# Reshaping a minibinder against photosystem II extrinsic protein V

A leucine sits in a target loop beside a glutamate, offering a hydrophobic foothold amid charged side chains. The target is photosystem II extrinsic protein V from Synechococcus sp., and a 67-residue minibinder meets it mainly through its second and third helices. Every structure and binding effect described here is computed, not measured.

Target sequence: AELTAETRTVKLNPQGDNVTLSLKQVAEGKQLFAYACGQCHVGGITKTDPNVGLDPEALALATPPRDSVESLVDYLHNPTTYDGEREISELHPSTKSTDIFPKMRNLTEDDLVAISGHILLQPKIVGTKWGGGKIYY

Starting binder sequence: GELTIEDIIEMAEREVKDMPGDVAKEVMRKAFRIIELAEELGMSPRQIRNHVRFFIDDSKEEFERQQ

Here is the predicted structure of the unmutated complex.
């Protein structure tokens, strides 16, 4: 019911263009997120740093913002600290650190798009429960 | 007492004990790199332990899947 084309439309890039995720991308994104990200990010939280969740506000306030498909895919290629000042691929799973985080080795660009789509879709489906219900800090 | 970096290293060593020696050595090398970066970033020992724990668990899962 809540998987209408409107619900599946998320921010594509920092410029404000949108993309509508296919139903296939939605299904694959859910599965791939659980596979590659779920140990730390289940429910949209970040177990290693509860101040930096995957809720929309946390993504938008990162430097650079992480609140679009392209920004999240870029992050998965080259993760940084929240302030953007340090590269952290040896600490956070990425395509640059597949020797440390081998699950990332098997993810194609389309898979990263699907994962990123899952992250952006969840607040539209489950609202503030994504990110543990934390709206204020 | 308080959680130390040595405690985290000892935890990692216990977790890899059942792996073949060359696999365990490589997992430990990566764990040390994670600890070094996390310390450089100013993370607390608890945050570092969580990162190492998730890395070790992921490494064990991958090793078992390849068996």
């Amino acid at each position: 019911a809540e998987l209408t084309a409107e619900t599946r439309t998320v921010k594509l890039n920092p410029q404000g263009d949108n993309v509508t995720l296919s139903l296939k991308q939605v299904a694959e994104g859910k599965q791939l997120f659980a596979y590659a990200c779920g140990q730390c990010h289940v429910g949209g939280i970040t177990k290693t740093d509860p101040n930096v969740g995957l809720d929309p506000e946390a993504l938008a306030l990162a430097t650079p913002p992480r609140d679009s498909v392209e920004s999240l895919v870029d992050y998965l290629h080259n993760p940084t600290t929240y302030d953007g000042e340090r590269e952290i691929s040896e600490l956070h799973p990425s395509t640059k650190s597949t020797d440390i985080f081998p699950k990332m080795r098997n993810l194609t660009e389309d898979d990263l798009v699907a994962i990123s789509g899952h992250i952006l879709l969840q607040p539209k489906i489950v609202g503030t429960k994504w990110g543990g219900g934390k709206i204020y800090y | 007492g308080e959680l130390t970096i040595e405690d985290i290293i000892e935890m990692a060593e216990r977790e890899v004990k059942d792996m073949p020696g060359d696999v365990a050595k490589e997992v430990m090398r990566k764990a040390f790199r994670i600890i070094e970066l996390a310390e450089e970033l100013g993370m607390s020992p608890r945050q570092i332990r969580n990162h190492v724990r998730f890395f070790i668990d992921d490494s064990k899962e991958e090793f078992e899947r390849q068996q």

Each design is made from the parent sequence, meaning the best so far, and is compared with it.

## F55A and S59L

In binder helix 3, F55 rests against target I100, while S59 has no lasting contact. The predicted consequence of F55A with S59L is a large gain in complex formation.

A55 only grazes target I100 and F101, and L59 settles against I100 and P102. Less crowding at 55 and more hydrophobic surface at 59 may both help, but this design cannot separate them. Both substitutions enter the parent sequence.

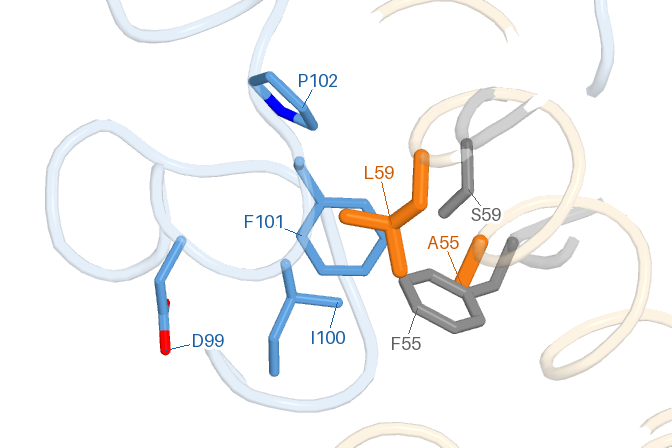
F55A and S59L near target D99, I100, F101 and P102, with old side chains gray, new ones orange and target residues blue. Throughout, dashed lines are the polar contacts of just the one model drawn; the discussion ignores those that don't recur across predictions.

## E61S

Binder E61, in helix 3, forms a salt bridge with target K103. Predicted binding strength for E61S is lower than for the parent sequence.

Serine makes no steady contact. Binder D58 gains a hydrogen bond to target Q39, but that apparently cannot replace the charge pair, and binder F54 loses its contact with Q39. E61 stays.

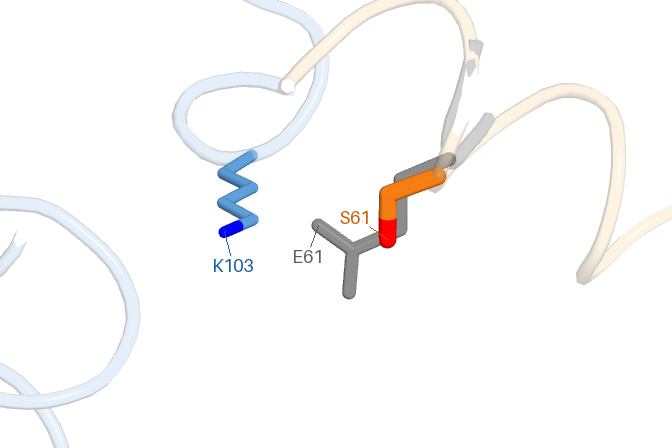
E61S beside target K103.

## A55Q

Binder A55 lightly brushes target I100 and F101. With A55Q, the modelled hold on the target is far looser.

The binder can no longer be placed reliably, so there are no contacts to interpret. Glutamine may be too large or too polar for this hydrophobic spot. Alanine is retained.

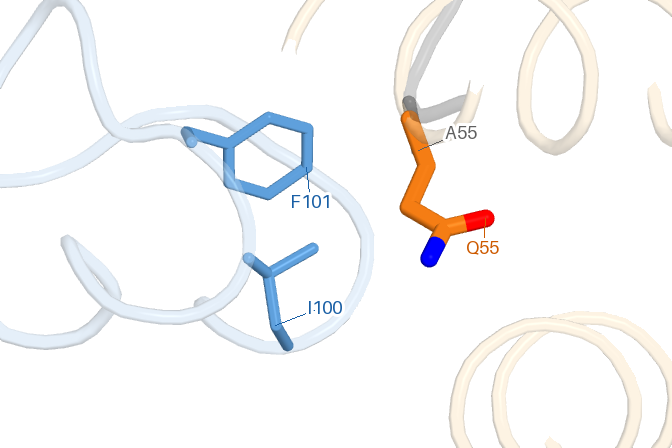
A55Q near target I100 and F101.

## E62D

In helix 3, binder E62 lies against target P102 and pairs with R105. E62D brings a slight predicted gain in complex formation.

Aspartate keeps both interactions, while binder R33 loses its packing against target E90. The shorter acid may be easier to hold in place, though the contacts do not explain the gain. D62 is carried forward.

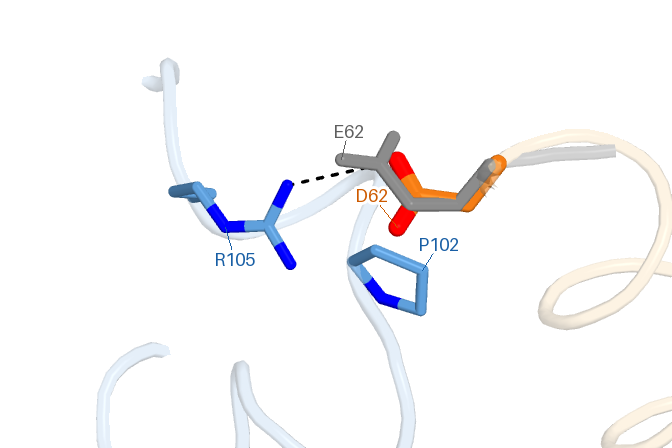
E62D with target P102 and R105.

## R46E

Binder R46, in helix 3, has no regular partner on the target. Computed binding strength for R46E seems about level with the parent sequence.

Glutamate finds no partner either, which probably explains why reversing the charge matters so little. The parent sequence keeps R46.

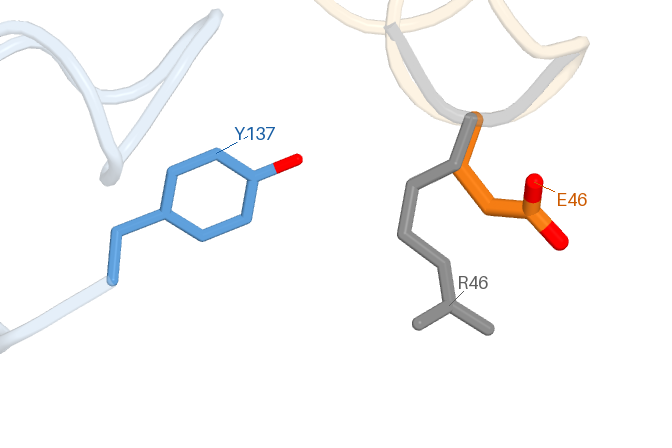
R46E shown with target Y137.

## L37D

On helix 2, binder L37 leans on target I88 and E90. L37D is predicted to loosen the binder's hold greatly.

No dependable bound arrangement emerges. Aspartate removes hydrophobic surface and would put a negative charge near target E90, a likely source of repulsion. The substitution is dropped.

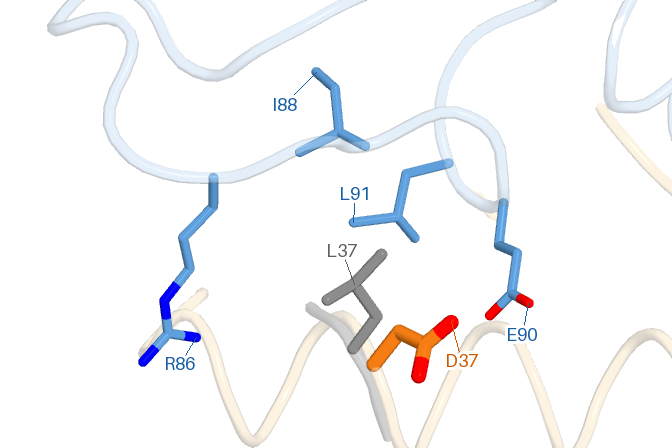
L37D among target R86, I88, E90 and L91.

## R33N

Binder R33, in helix 2, forms salt bridges with target E90 and D99 and touches I100. R33N makes essentially no difference to predicted complex formation.

Asparagine scarcely reaches target E90. Elsewhere, binder A55 packs against target F101, and binder R65 approaches the like-charged target R105. The lost bridges may be worth little, since water competes for charged groups at a surface. R33 remains.

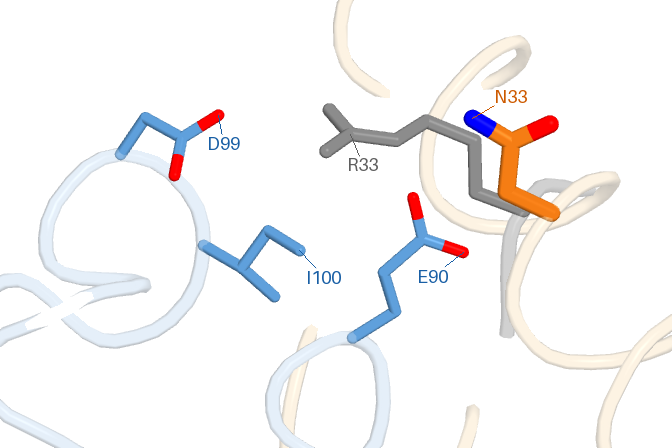
R33N near target E90, D99 and I100.

## L37E

This design replaces binder L37, which touches target I88 and E90, with glutamate. Binding is predicted to be weaker than for the parent sequence.

E37 packs against target L91, as does binder A38, while binder F54 loses target C40. Glutamate's extra methylene may make it less disruptive than aspartate, yet neither acid appears to suit the neighbourhood of target E90. L37E is set aside.

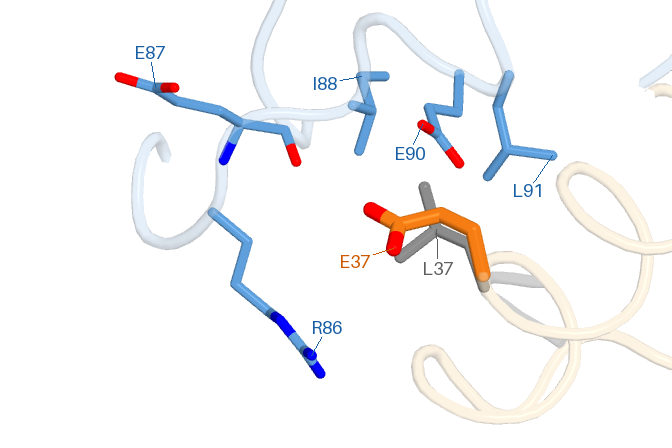
L37E among target R86, E87, I88, E90 and L91.

## Q47F

Binder Q47, in helix 3, skims target T48 and D49. With Q47F, the expected hold on the target is looser.

The ring reaches target T48, P50 and Y137. However, binder H51 loses its hydrogen bond to the target L91 backbone, and binder L41 and F54 lose target R86 and K47, respectively. Fitting the ring in may disturb more than it adds, so Q47 stays.

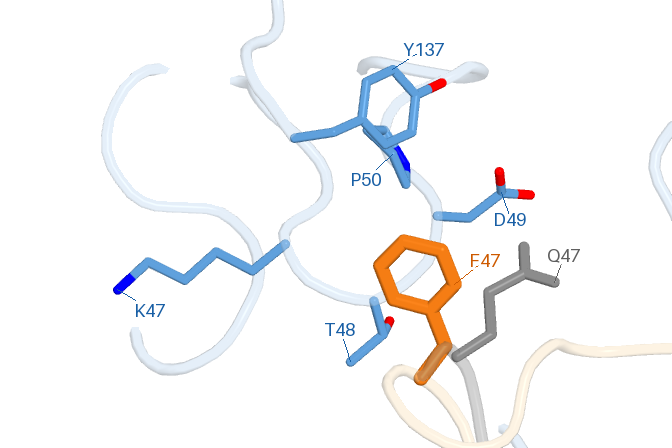
Q47F with target K47, T48, D49, P50 and Y137.

## D58L

In helix 3, binder D58 lies along target K103 and forms a salt bridge with it. For D58L, the computed consequence is a loss in complex formation.

Leucine touches target F101 and K103 but cannot pair with the lysine's charge. Binder F54 also trades target K47 and T48 for P93 and F101. The added hydrophobic contact apparently fails to compensate, and D58 is kept.

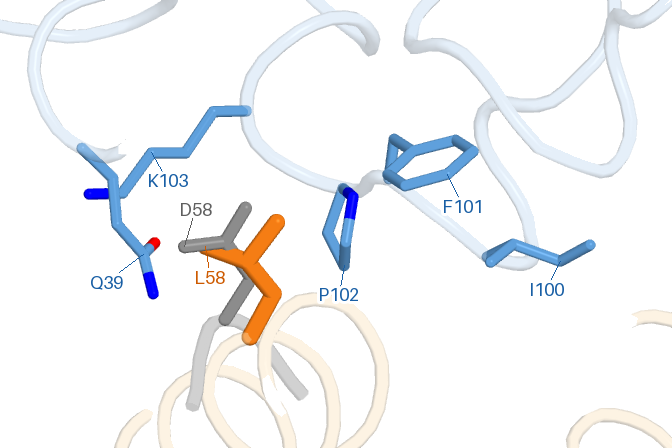
D58L near target Q39, I100, F101, P102 and K103.

## M43L

Binder M43, in the loop between helices 2 and 3, rests on target L91. Predicted binding strength for M43L is slightly higher than for the parent sequence.

Leucine makes only glancing contact with target L91, so the contacts leave this small gain unexplained. L43 joins the parent sequence.

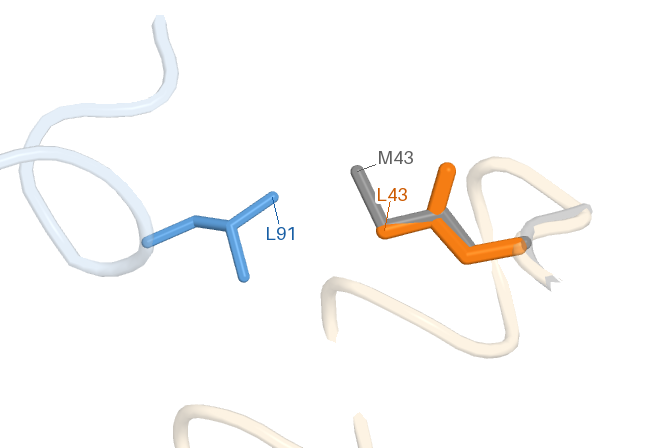
M43L beside target L91.

## L37A and N50L

Binder L37 touches target I88 and E90, while binder N50, in helix 3, just brushes target K47 and T48. Together, L37A and N50L tighten the modelled hold.

Binder A37 and A38 now meet target L91, and binder L50 packs against target T48, although binder L59 loses target I100. Alanine may let helix 2 sit closer, and leucine may suit the threonine's methyl group. Neither can be credited alone, and both are carried forward.

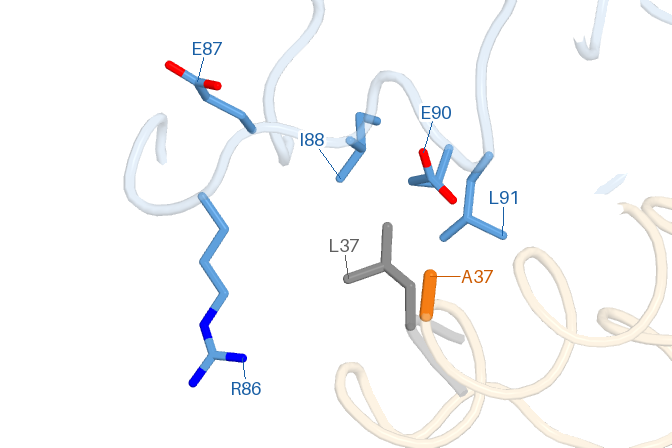
L37A among target R86, E87, I88, E90 and L91.

## I34V and Q47R

Binder I34, in helix 2, contacts target I100, and binder Q47 now hydrogen-bonds to the target T48 backbone. I34V with Q47R leaves predicted complex formation about unchanged.

Both interactions survive, and arginine adds a salt bridge with target D49, while binder A38 loses target L91. The effects may cancel, or each may be small. Neither substitution is adopted.

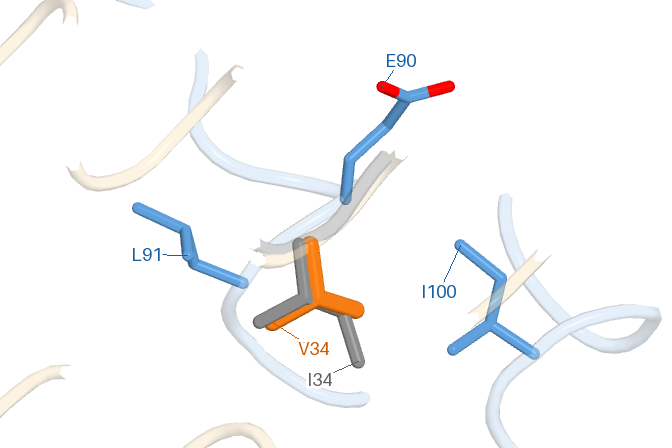
I34V near target E90, L91 and I100.

## F54I and A55F

In helix 3, binder F54 spans target Q39, C40, K47 and T48, while binder A55 grazes target I100 and F101. With F54I and A55F, computed binding strength falls far below that of the parent sequence.

Isoleucine keeps only target C40, and F55 presses on target I100. Binder A37 and A38 both lose target L91. Lost aromatic coverage at 54, crowding at 55, or both could be responsible. The pair is discarded.

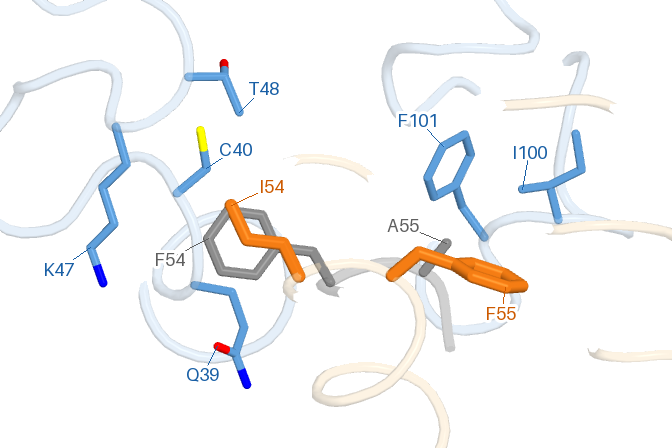
F54I and A55F with target Q39, C40, K47, T48, I100 and F101.

## L41Q and A55H

Binder L41, in helix 2, contacts target T81, R86 and L91, and binder A55 sits lightly by target I100 and F101. With L41Q and A55H, the predicted hold is much looser.

Q41 touches target I88 and L91, and H55 meets target P93 and F101. Binder A37 and A38 again lose target L91. This fits the idea that bulk at 55 displaces the binder, though a polar residue at 41 may also contribute. The parent sequence is unchanged.

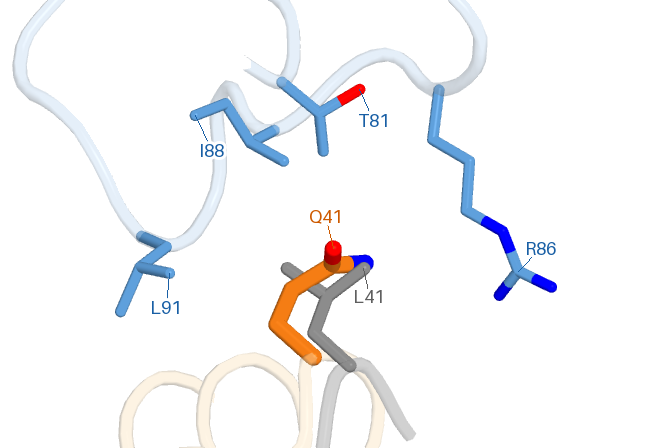
L41Q near target T81, R86, I88 and L91.

## The resulting binder

The best design carries L37A, M43L, N50L, F55A, S59L and E62D. It is predicted to bind far better than the starting binder, and its interface is modelled with confidence.

Final binder sequence: GELTIEDIIEMAEREVKDMPGDVAKEVMRKAFRIIEAAEELGLSPRQIRLHVRFAIDDLKEDFERQQ

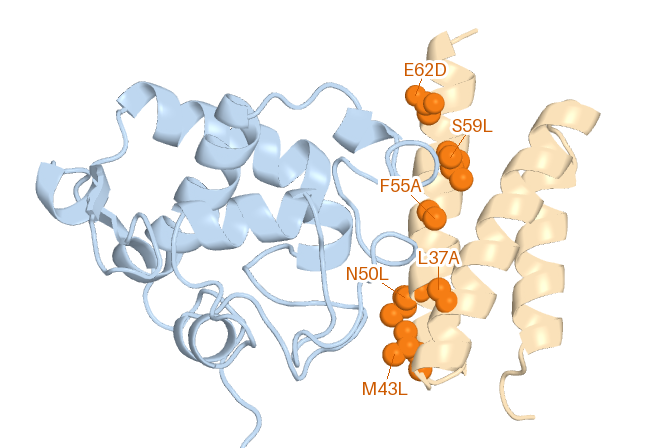
The whole final complex, with the target pale blue, the binder pale orange and side chains that differ from the start as orange spheres.

## What this target wants from a binder

The predictions favor a closely fitted hydrophobic centre. Binder A37, A38, L41 and H51 gather around target L91, binder L50 and F54 cover target T48, and binder I34 and L59 meet target I100 and P102, respectively. Alanine at 37 and leucine at 50 and 59 are favored, with the caveat that each arrives as part of a pair. The aromatic ring at 54 also looks worth keeping, though it is never changed alone.

Along helix 3, the predictions favor acids: binder D58 and E61 facing target K103, and binder D62 facing target R105. Charge at binder positions 33 and 46 seems to matter little.

They disfavor an acid at binder position 37, a phenylalanine at 47, and the loss of either salt bridge to target K103. Most consistently, they favor keeping position 55 small, since every design with a larger residue there is predicted to bind far more weakly than the alanine-bearing design it is compared with.